# Side-chain swaps in a minibinder against a bacterial phage-related protein

Target, a phage-related protein from bacteria: MLLVEEILNPLFNKTDYEGTGVFHMIKEKSCMPMNIYLVEQTSLTTPLYDFLGSISDKLRLAIFNKFTSYQTHGDVYHCKHLKMLNARIWKYKGAIFKLRVDSGKESARVLFIKHNNDLVILHAFLKSTRKTPKKDAHQAIAVLQQIDELNKLSWSI

Starting minibinder: MSEREEERRERFQRRLIGDLAFDLWKAARKRPKFREAFRRLLRAFGVPEPGGDDERFRRALREAAGDELFREIFKMILRKFMEE

Modelled complex:
């Protein structure tokens, strides 16, 4: 639509619009199947949202952009920054992904699962050591064990 | 899902996306083409540029974030911003 093109024009050249299907992408995204959720642990707080408020703007944007990229591709794409929280070492049932997101001097770790073809973020923290802290691993596992009983708040756009 | 849960999820989504839009506006301060694209987005959705009242601006962005087209355009701006 011309409105979308007019808004995005400063960022793209006109050849990109004609050849790229920017408008087509917008229409297709309105039917996105994958949702991203955060877990509400109390009626008053969402600890992940509080964490996101405590970090820099750039790191917060980087985290959000990474998950929206997963939504665009329709699945979680493996890379060197995406690993698994070892189930044998941490003695849990399931598959918790561990994603590193860097921005400048800050580095975050985001622990999430794939649940019913959606992504559910269980826990996030700032990196202070090379190993996953016991507190953070146990927190993510505790949320996983209660996942069907917890309210999930959509992060999807 | 109950109607109360649906409303809570929608309210949270608006708050999250609106706050992220506010973050991008600030982060694009020294990036003129991103500021211009964002300015056009604001105009298209009736969001006035901040006149020094950041809280009023944040609330307006949260309200605009309820619109699916706003969210899609914001996401495209953000992706391009993160590539550069």
């Amino acid at each position: 639509m011309l409105l979308v093109e007019e808004i995005l024009n400063p960022l793209f050249n006109k050849t990109d619009y004609e050849g790229t299907g920017v408008f087509h992408m917008i229409k297709e995204k309105s039917c996105m199947p994958m949702n991203i959720y955060l877990v509400e642990q109390t009626s008053l707080t969402t600890p992940l949202y509080d964490f996101l408020g405590s970090i820099s703007d750039k790191l917060r944007l980087a985290i959000f952009n990474k998950f929206t990229s997963y939504q665009t591709h329709g699945d979680v794409y493996h890379c060197k920054h995406l690993k698994m929280l070892n189930a044998r070492i941490w003695k849990y049932k399931g598959a918790i992904f561990k994603l590193r997101v860097d921005s400048g001097k800050e580095s975050a770790r985001v622990l999430f699962i794939k649940h019913n073809n959606d992504l559910v973020i269980l826990h996030a923290f700032l990196k202070s050591t090379r190993k996953t802290p016991k507190k953070d691993a146990h927190q993510a596992i505790a949320v996983l064990q209660q996942i069907d009983e917890l309210n999930k708040l959509s992060w999807s756009i | 899902m109950s109607e109360r849960e649906e409303e809570r999820r929608e309210r949270f989504q608006r708050r999250l996306i609106g706050d992220l839009a506010f973050d991008l506006w600030k982060a694009a301060r020294k990036r003129p083409k991103f500021r211009e694209a964002f300015r056009r987005l604001l105009r298209a959705f009736g969001v006035p540029e901040p006149g020094g009242d950041d809280e009023r601006f944040r609330r307006a962005l949260r309200e605009a974030a309820g619109d699916e087209l706003f969210r899609e355009i914001f996401k495209m701006i953000l992706r391009k911003f993160m590539e550069e």

All complexes were modeled, and the binding outcomes drawn from them are predictions rather than measurements.

## L20->E/E72->Y

With L20->E/E72->Y, predicted affinity fell far below that of the starting design, which served as the reference. Binder L20 in helix 1 had rested against target R60 and F64, and binder E72 in helix 4 against target K29. The variant could not be placed reliably. Burying a carboxylate beside a phenylalanine was a plausible cost, although the tyrosine may also have contributed.

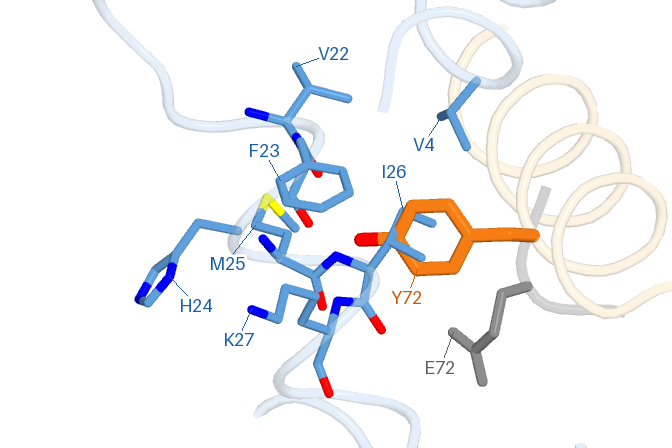
E72->Y overlaid on the reference pose, with the old side chain gray, the new one orange and target residues, including V4, V22 and I26, blue. These views use one predicted model apiece and draw its polar contacts as dashes; the text goes by what most predictions agree on, which may be fewer bonds.

## F34->I/L78->N

The swaps F34->I/L78->N greatly reduced predicted binding. Binder F34 in helix 2 had touched target L11, while binder L78 in helix 4 lay against target L61, F64 and N65. No dependable complex emerged, perhaps because a polar amide suited that largely nonpolar patch poorly, or because isoleucine lacked the ring's reach.

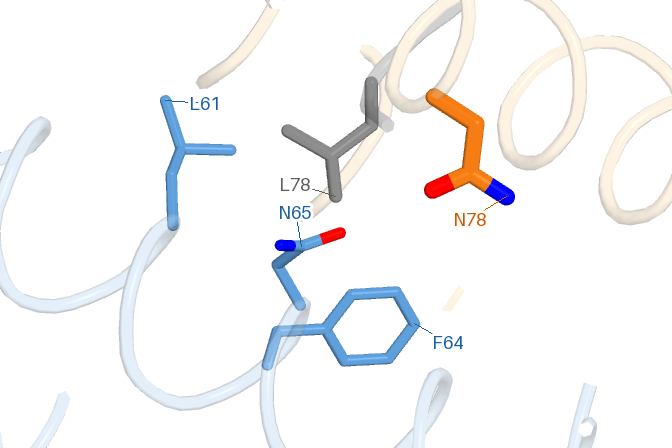
L78->N overlaid on the reference pose beside target L61, F64 and N65.

## R9->E/L16->V

Under R9->E/L16->V, computed binding went down sharply. In helix 1, R9 had hydrogen-bonded to the backbone of target K152, and L16 had met target Y49 and W155. The new binding geometry was uncertain, but glutamate cannot donate arginine's hydrogen bond, and valine may have been too short to reach both rings.

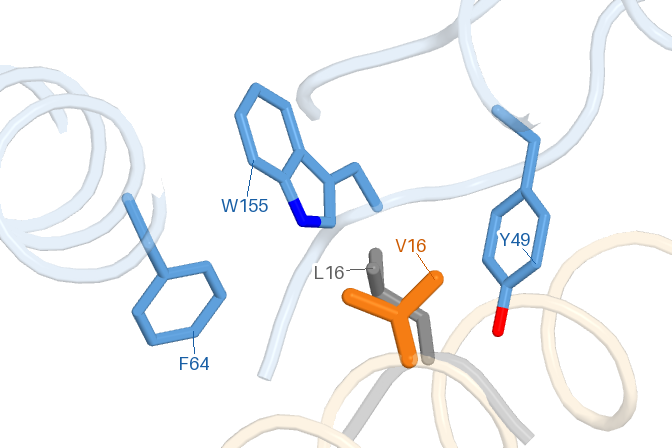
L16->V on the reference pose with target Y49, F64 and W155.

## F12->L/R15->E

The pair F12->L/R15->E was predicted to diminish binding severely. Binder F12 had nestled among target L38, Y49 and L153, with binder R15 also leaning on that tyrosine. Smaller side chains probably covered this patch less well, though the model offered no trustworthy arrangement to confirm it.

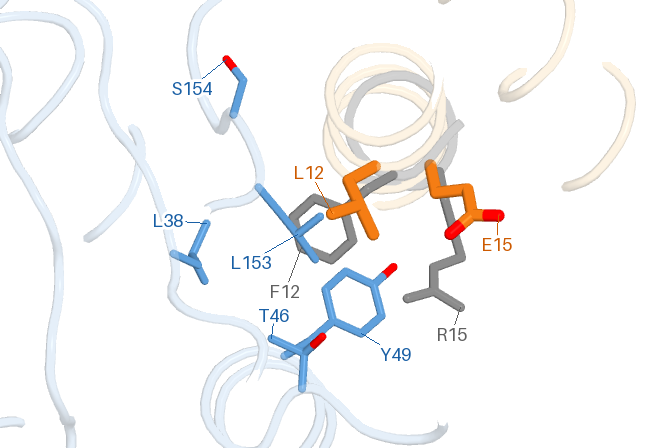
F12->L/R15->E on the reference pose near target L38, Y49 and L153.

## E68->K/L78->M

After E68->K/L78->M, predicted affinity fell steeply. Binder E68 had contacted target S30, and binder L78 the patch around target F64; their replacements had no reliable placement. Since methionine is also nonpolar, either leucine's branched shape mattered or the charge reversal was costly, and possibly both.

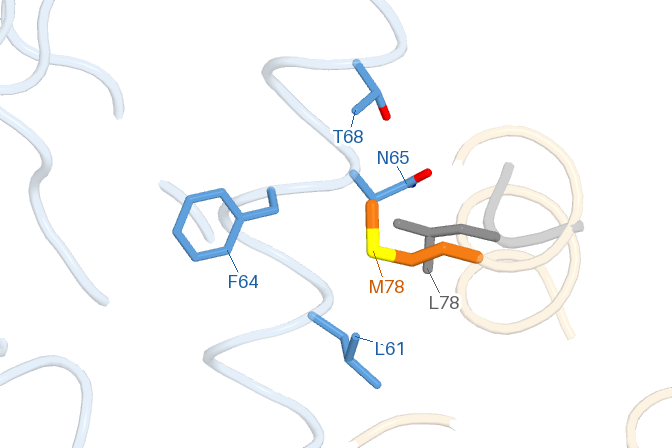
L78->M with target L61, F64, N65 and T68.

## F12->Q/R15->P

For F12->Q/R15->P, predicted binding was reduced, and the starting design remained the reference. Glutamine removed the binder ring that had faced target L38, Y49 and L153, and proline tends to disrupt helices. The complex was again uncertain, so contacts could not explain why the loss was milder than with F12->L/R15->E.

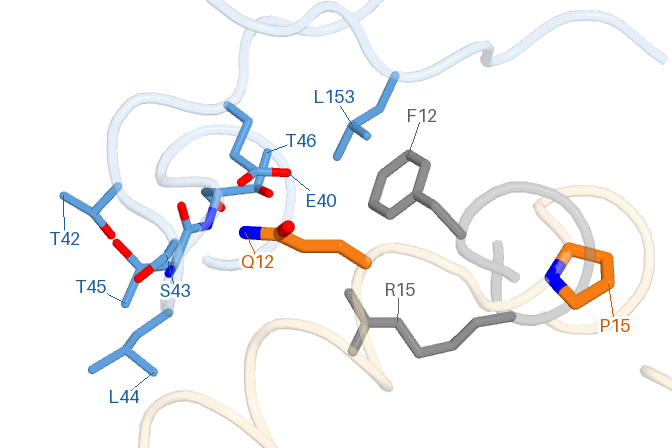
F12->Q/R15->P on the reference pose near target E40, T46 and L153.

## E5->R/D23->S

With E5->R/D23->S, predicted affinity rose greatly, and this variant became the reference. Binder E5 had only grazed target N151, whereas R5 hydrogen-bonded to that residue's backbone and formed a salt bridge with target E40. Binder D23 had paired with target R60 but sat close to the like charge of target D57. Serine hydrogen-bonded to both and kept the contact with target L61.

Relief of repulsion and the added salt bridge were both plausible causes, and no variant separated them. Nearby, binder R15 shifted from target Y49 to T46 and D50, while binder R9 and Q13 lost hydrogen bonds to the target backbone.

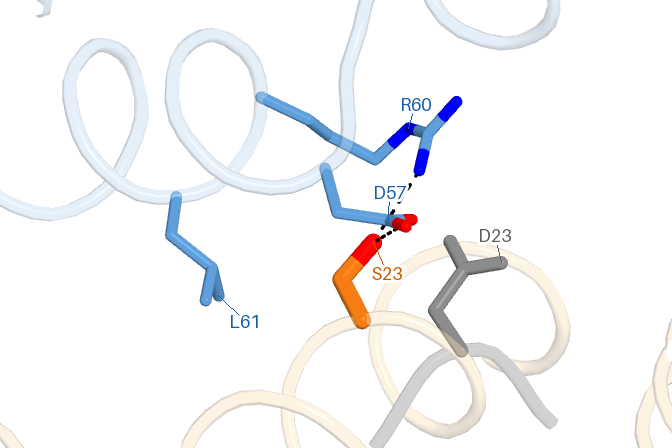
D23->S with target D57, R60 and L61.

## R40->A/I77->T

The combination R40->A/I77->T left predicted binding much reduced against the new reference. Binder R40 in helix 2 had hydrogen-bonded to the backbone of target E6 and lain along target I7 and P10. Binder I77 in helix 4 had covered target L8 and L11. Both swaps removed nonpolar surface, which may explain why no convincing complex was found.

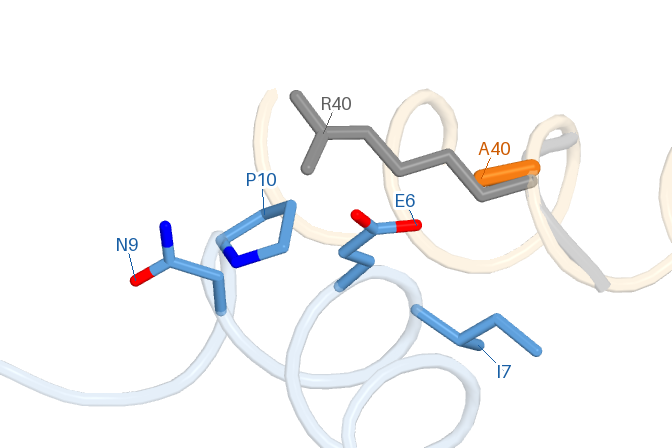
R40->A on the reference pose beside target E6, I7 and P10.

## A27->L/M76->I

Together, A27->L/M76->I were predicted to boost binding, and both were carried into the reference. Binder A27 had scarcely reached target L61, while the longer leucine settled against target D57 and K58. Binder I76 kept methionine's contacts with target L8 and I26 and added target F12. Either swap may have helped by filling space. Binder R15 also returned to target Y49, binder D19 regained its hydrogen bond to that tyrosine, and binder I17 regained contact with target F64.

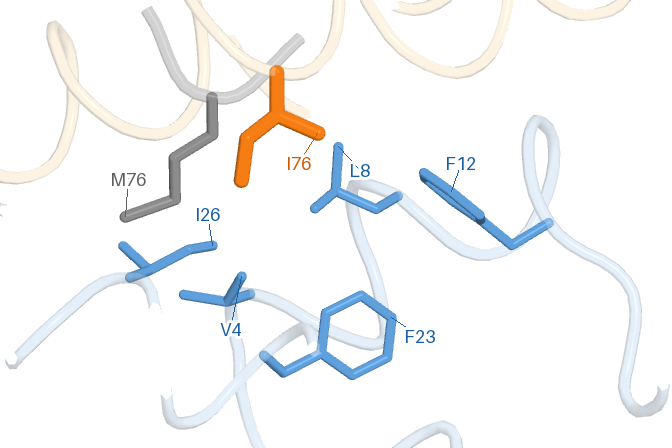
M76->I with target L8, F12 and I26.

## D19->H/K75->S

Following D19->H/K75->S, computed binding went down. The hydrogen bond from binder D19 to target Y49 disappeared, with histidine only brushing target Y49 and G53. Binder K75 had stretched across target F64, T68 and I157, but serine reached only the last. Binder L78 also lost target N65. A new backbone hydrogen bond between binder R15 and target Y49 apparently did not compensate.

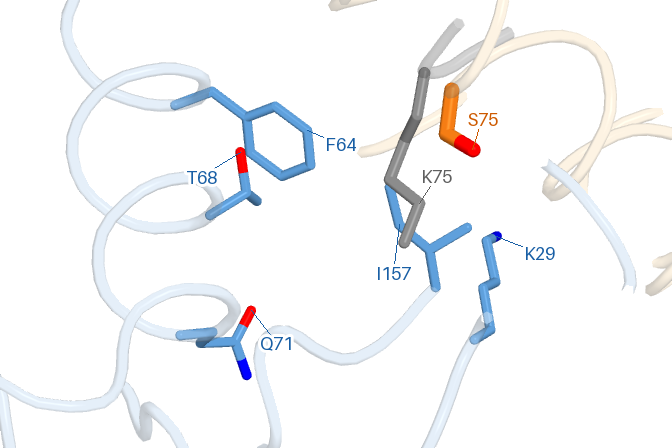
K75->S with target F64, T68 and I157.

## L16->I/M82->I

The swaps L16->I/M82->I brought a large fall in predicted affinity. Binder I16 retained target Y49 but lost W155, and binder I82 in helix 4 retained target N65 but lost A62. Isoleucine branches close to the backbone, so the result suggested that reach and shape mattered even when nonpolar character was preserved.

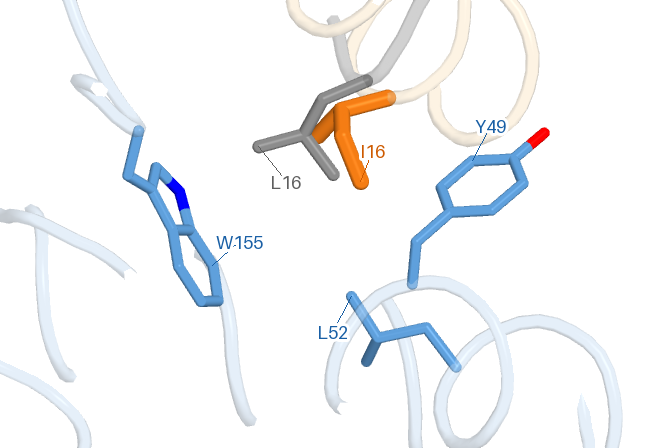
L16->I with target Y49, L52 and W155.

## I17->R/L24->F

With I17->R/L24->F, predicted binding was heavily reduced. In helix 1, I17 had contacted target F64 and I157, and L24 had contacted target L61. The model could not settle on a binding mode. A buried charge, a crowding ring or both may have disturbed this nonpolar region.

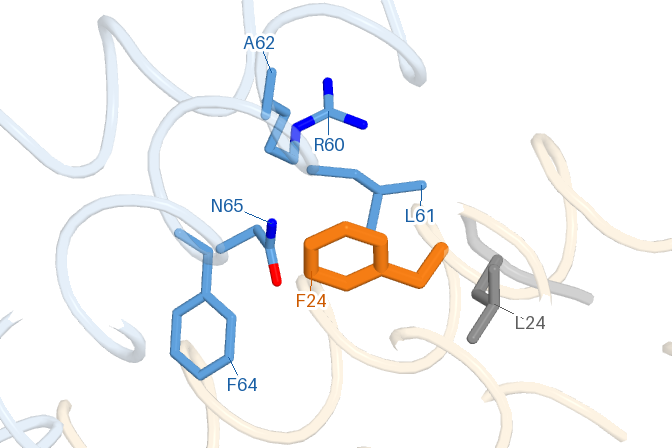
L24->F on the reference pose near target R60, L61 and F64.

## L16->K/R71->V

For L16->K/R71->V, computed binding went far down. Binder L16 had lain against target Y49 and W155, and binder R71 in helix 4 against target I157; the new contacts could not be established. All three replacements of L16 accompanied large losses, consistent with a preference for leucine, although each came with a second swap.

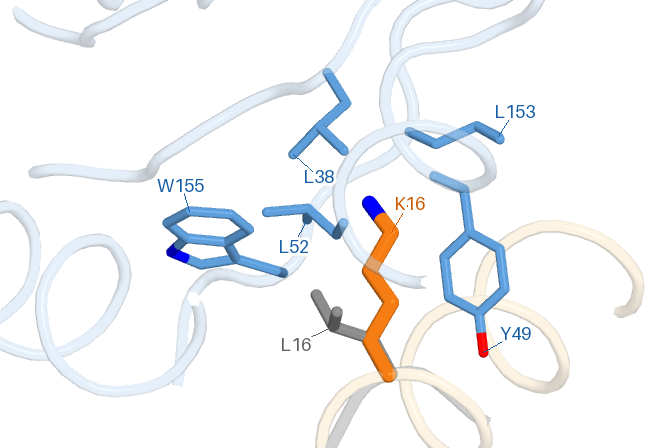
L16->K on the reference pose near target Y49, L52 and W155.

## Q13->W/L20->Y

The pair Q13->W/L20->Y was predicted to diminish binding strongly. Yet binder W13 kept the hydrogen bond to the backbone of target S156, and binder Y20 still met target R60, L61 and F64. The contacts therefore left the loss unexplained, with strain from the bulkier rings only a possibility.

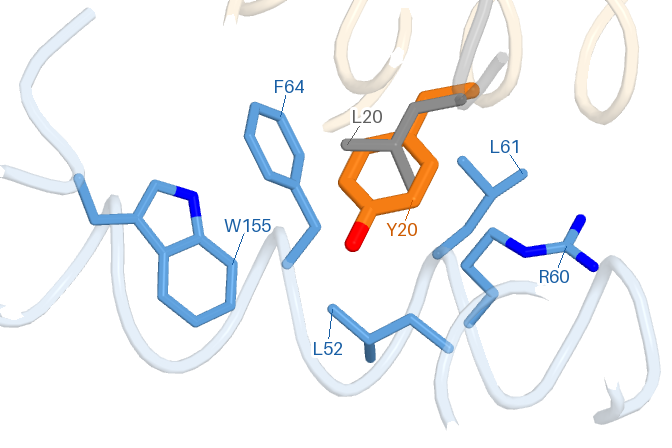
L20->Y with target R60, L61 and F64.

## R8->K/I73->V

After R8->K/I73->V, predicted binding was essentially unchanged, and the reference was kept. In helix 1, K8 lost arginine's salt bridge with target E40, merely skimming it and target S43. In helix 4, V73 held target V4 and L8 but gave up I7, while elsewhere binder R9 gained target S154. The lost contacts were presumably minor or offset.

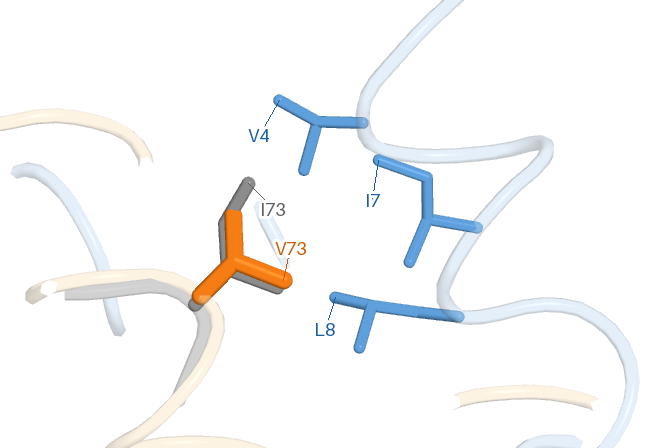
I73->V with target V4, I7 and L8.

## What the predictions favor

The best design carried E5->R/D23->S/A27->L/M76->I, with predicted binding greatly improved over the start.

Its sequence: MSERREERRERFQRRLIGDLAFSLWKLARKRPKFREAFRRLLRAFGVPEPGGDDERFRRALREAAGDELFREIFKIILRKFMEE

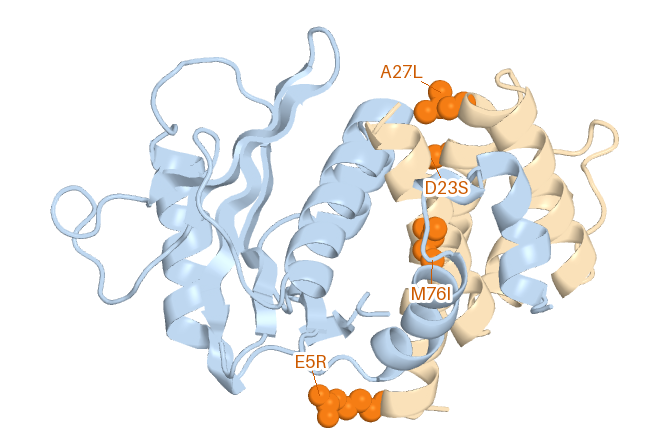
The whole final complex, with the target pale blue, the binder pale orange and the swapped side chains as orange spheres.

The predictions favored a broad nonpolar interface built from three binder helices. On helix 1, this meant aromatic F12 against target L38, Y49 and L153, L16 reaching target W155, and aliphatic I17, L20 and L24 over target L61 and F64. Helix 4 joined that patch through L78 and the long side chains of K75 and M82. Binder F34 and R40 on helix 2, with I76 and I77 on helix 4, covered a second patch spanning target I7, L8, P10, L11 and F12.

At the polar margin, the favored design placed a small, neutral hydrogen-bonding residue at binder position 23 beside target D57 and R60, a leucine at binder position 27, and binder D19 toward target Y49. Binder R5 was retained, but its contacts did not persist in the final model, leaving its role doubtful. Binder positions 8 and 73 tolerated conservative swaps.

The predictions disfavored variants that put charged or polar groups on the nonpolar patches, shortened side chains spanning them, added large rings at binder positions 20 or 24, or replaced binder L16 or L78 even with similar residues. Because every variant held two swaps, these preferences at single positions remain inferences.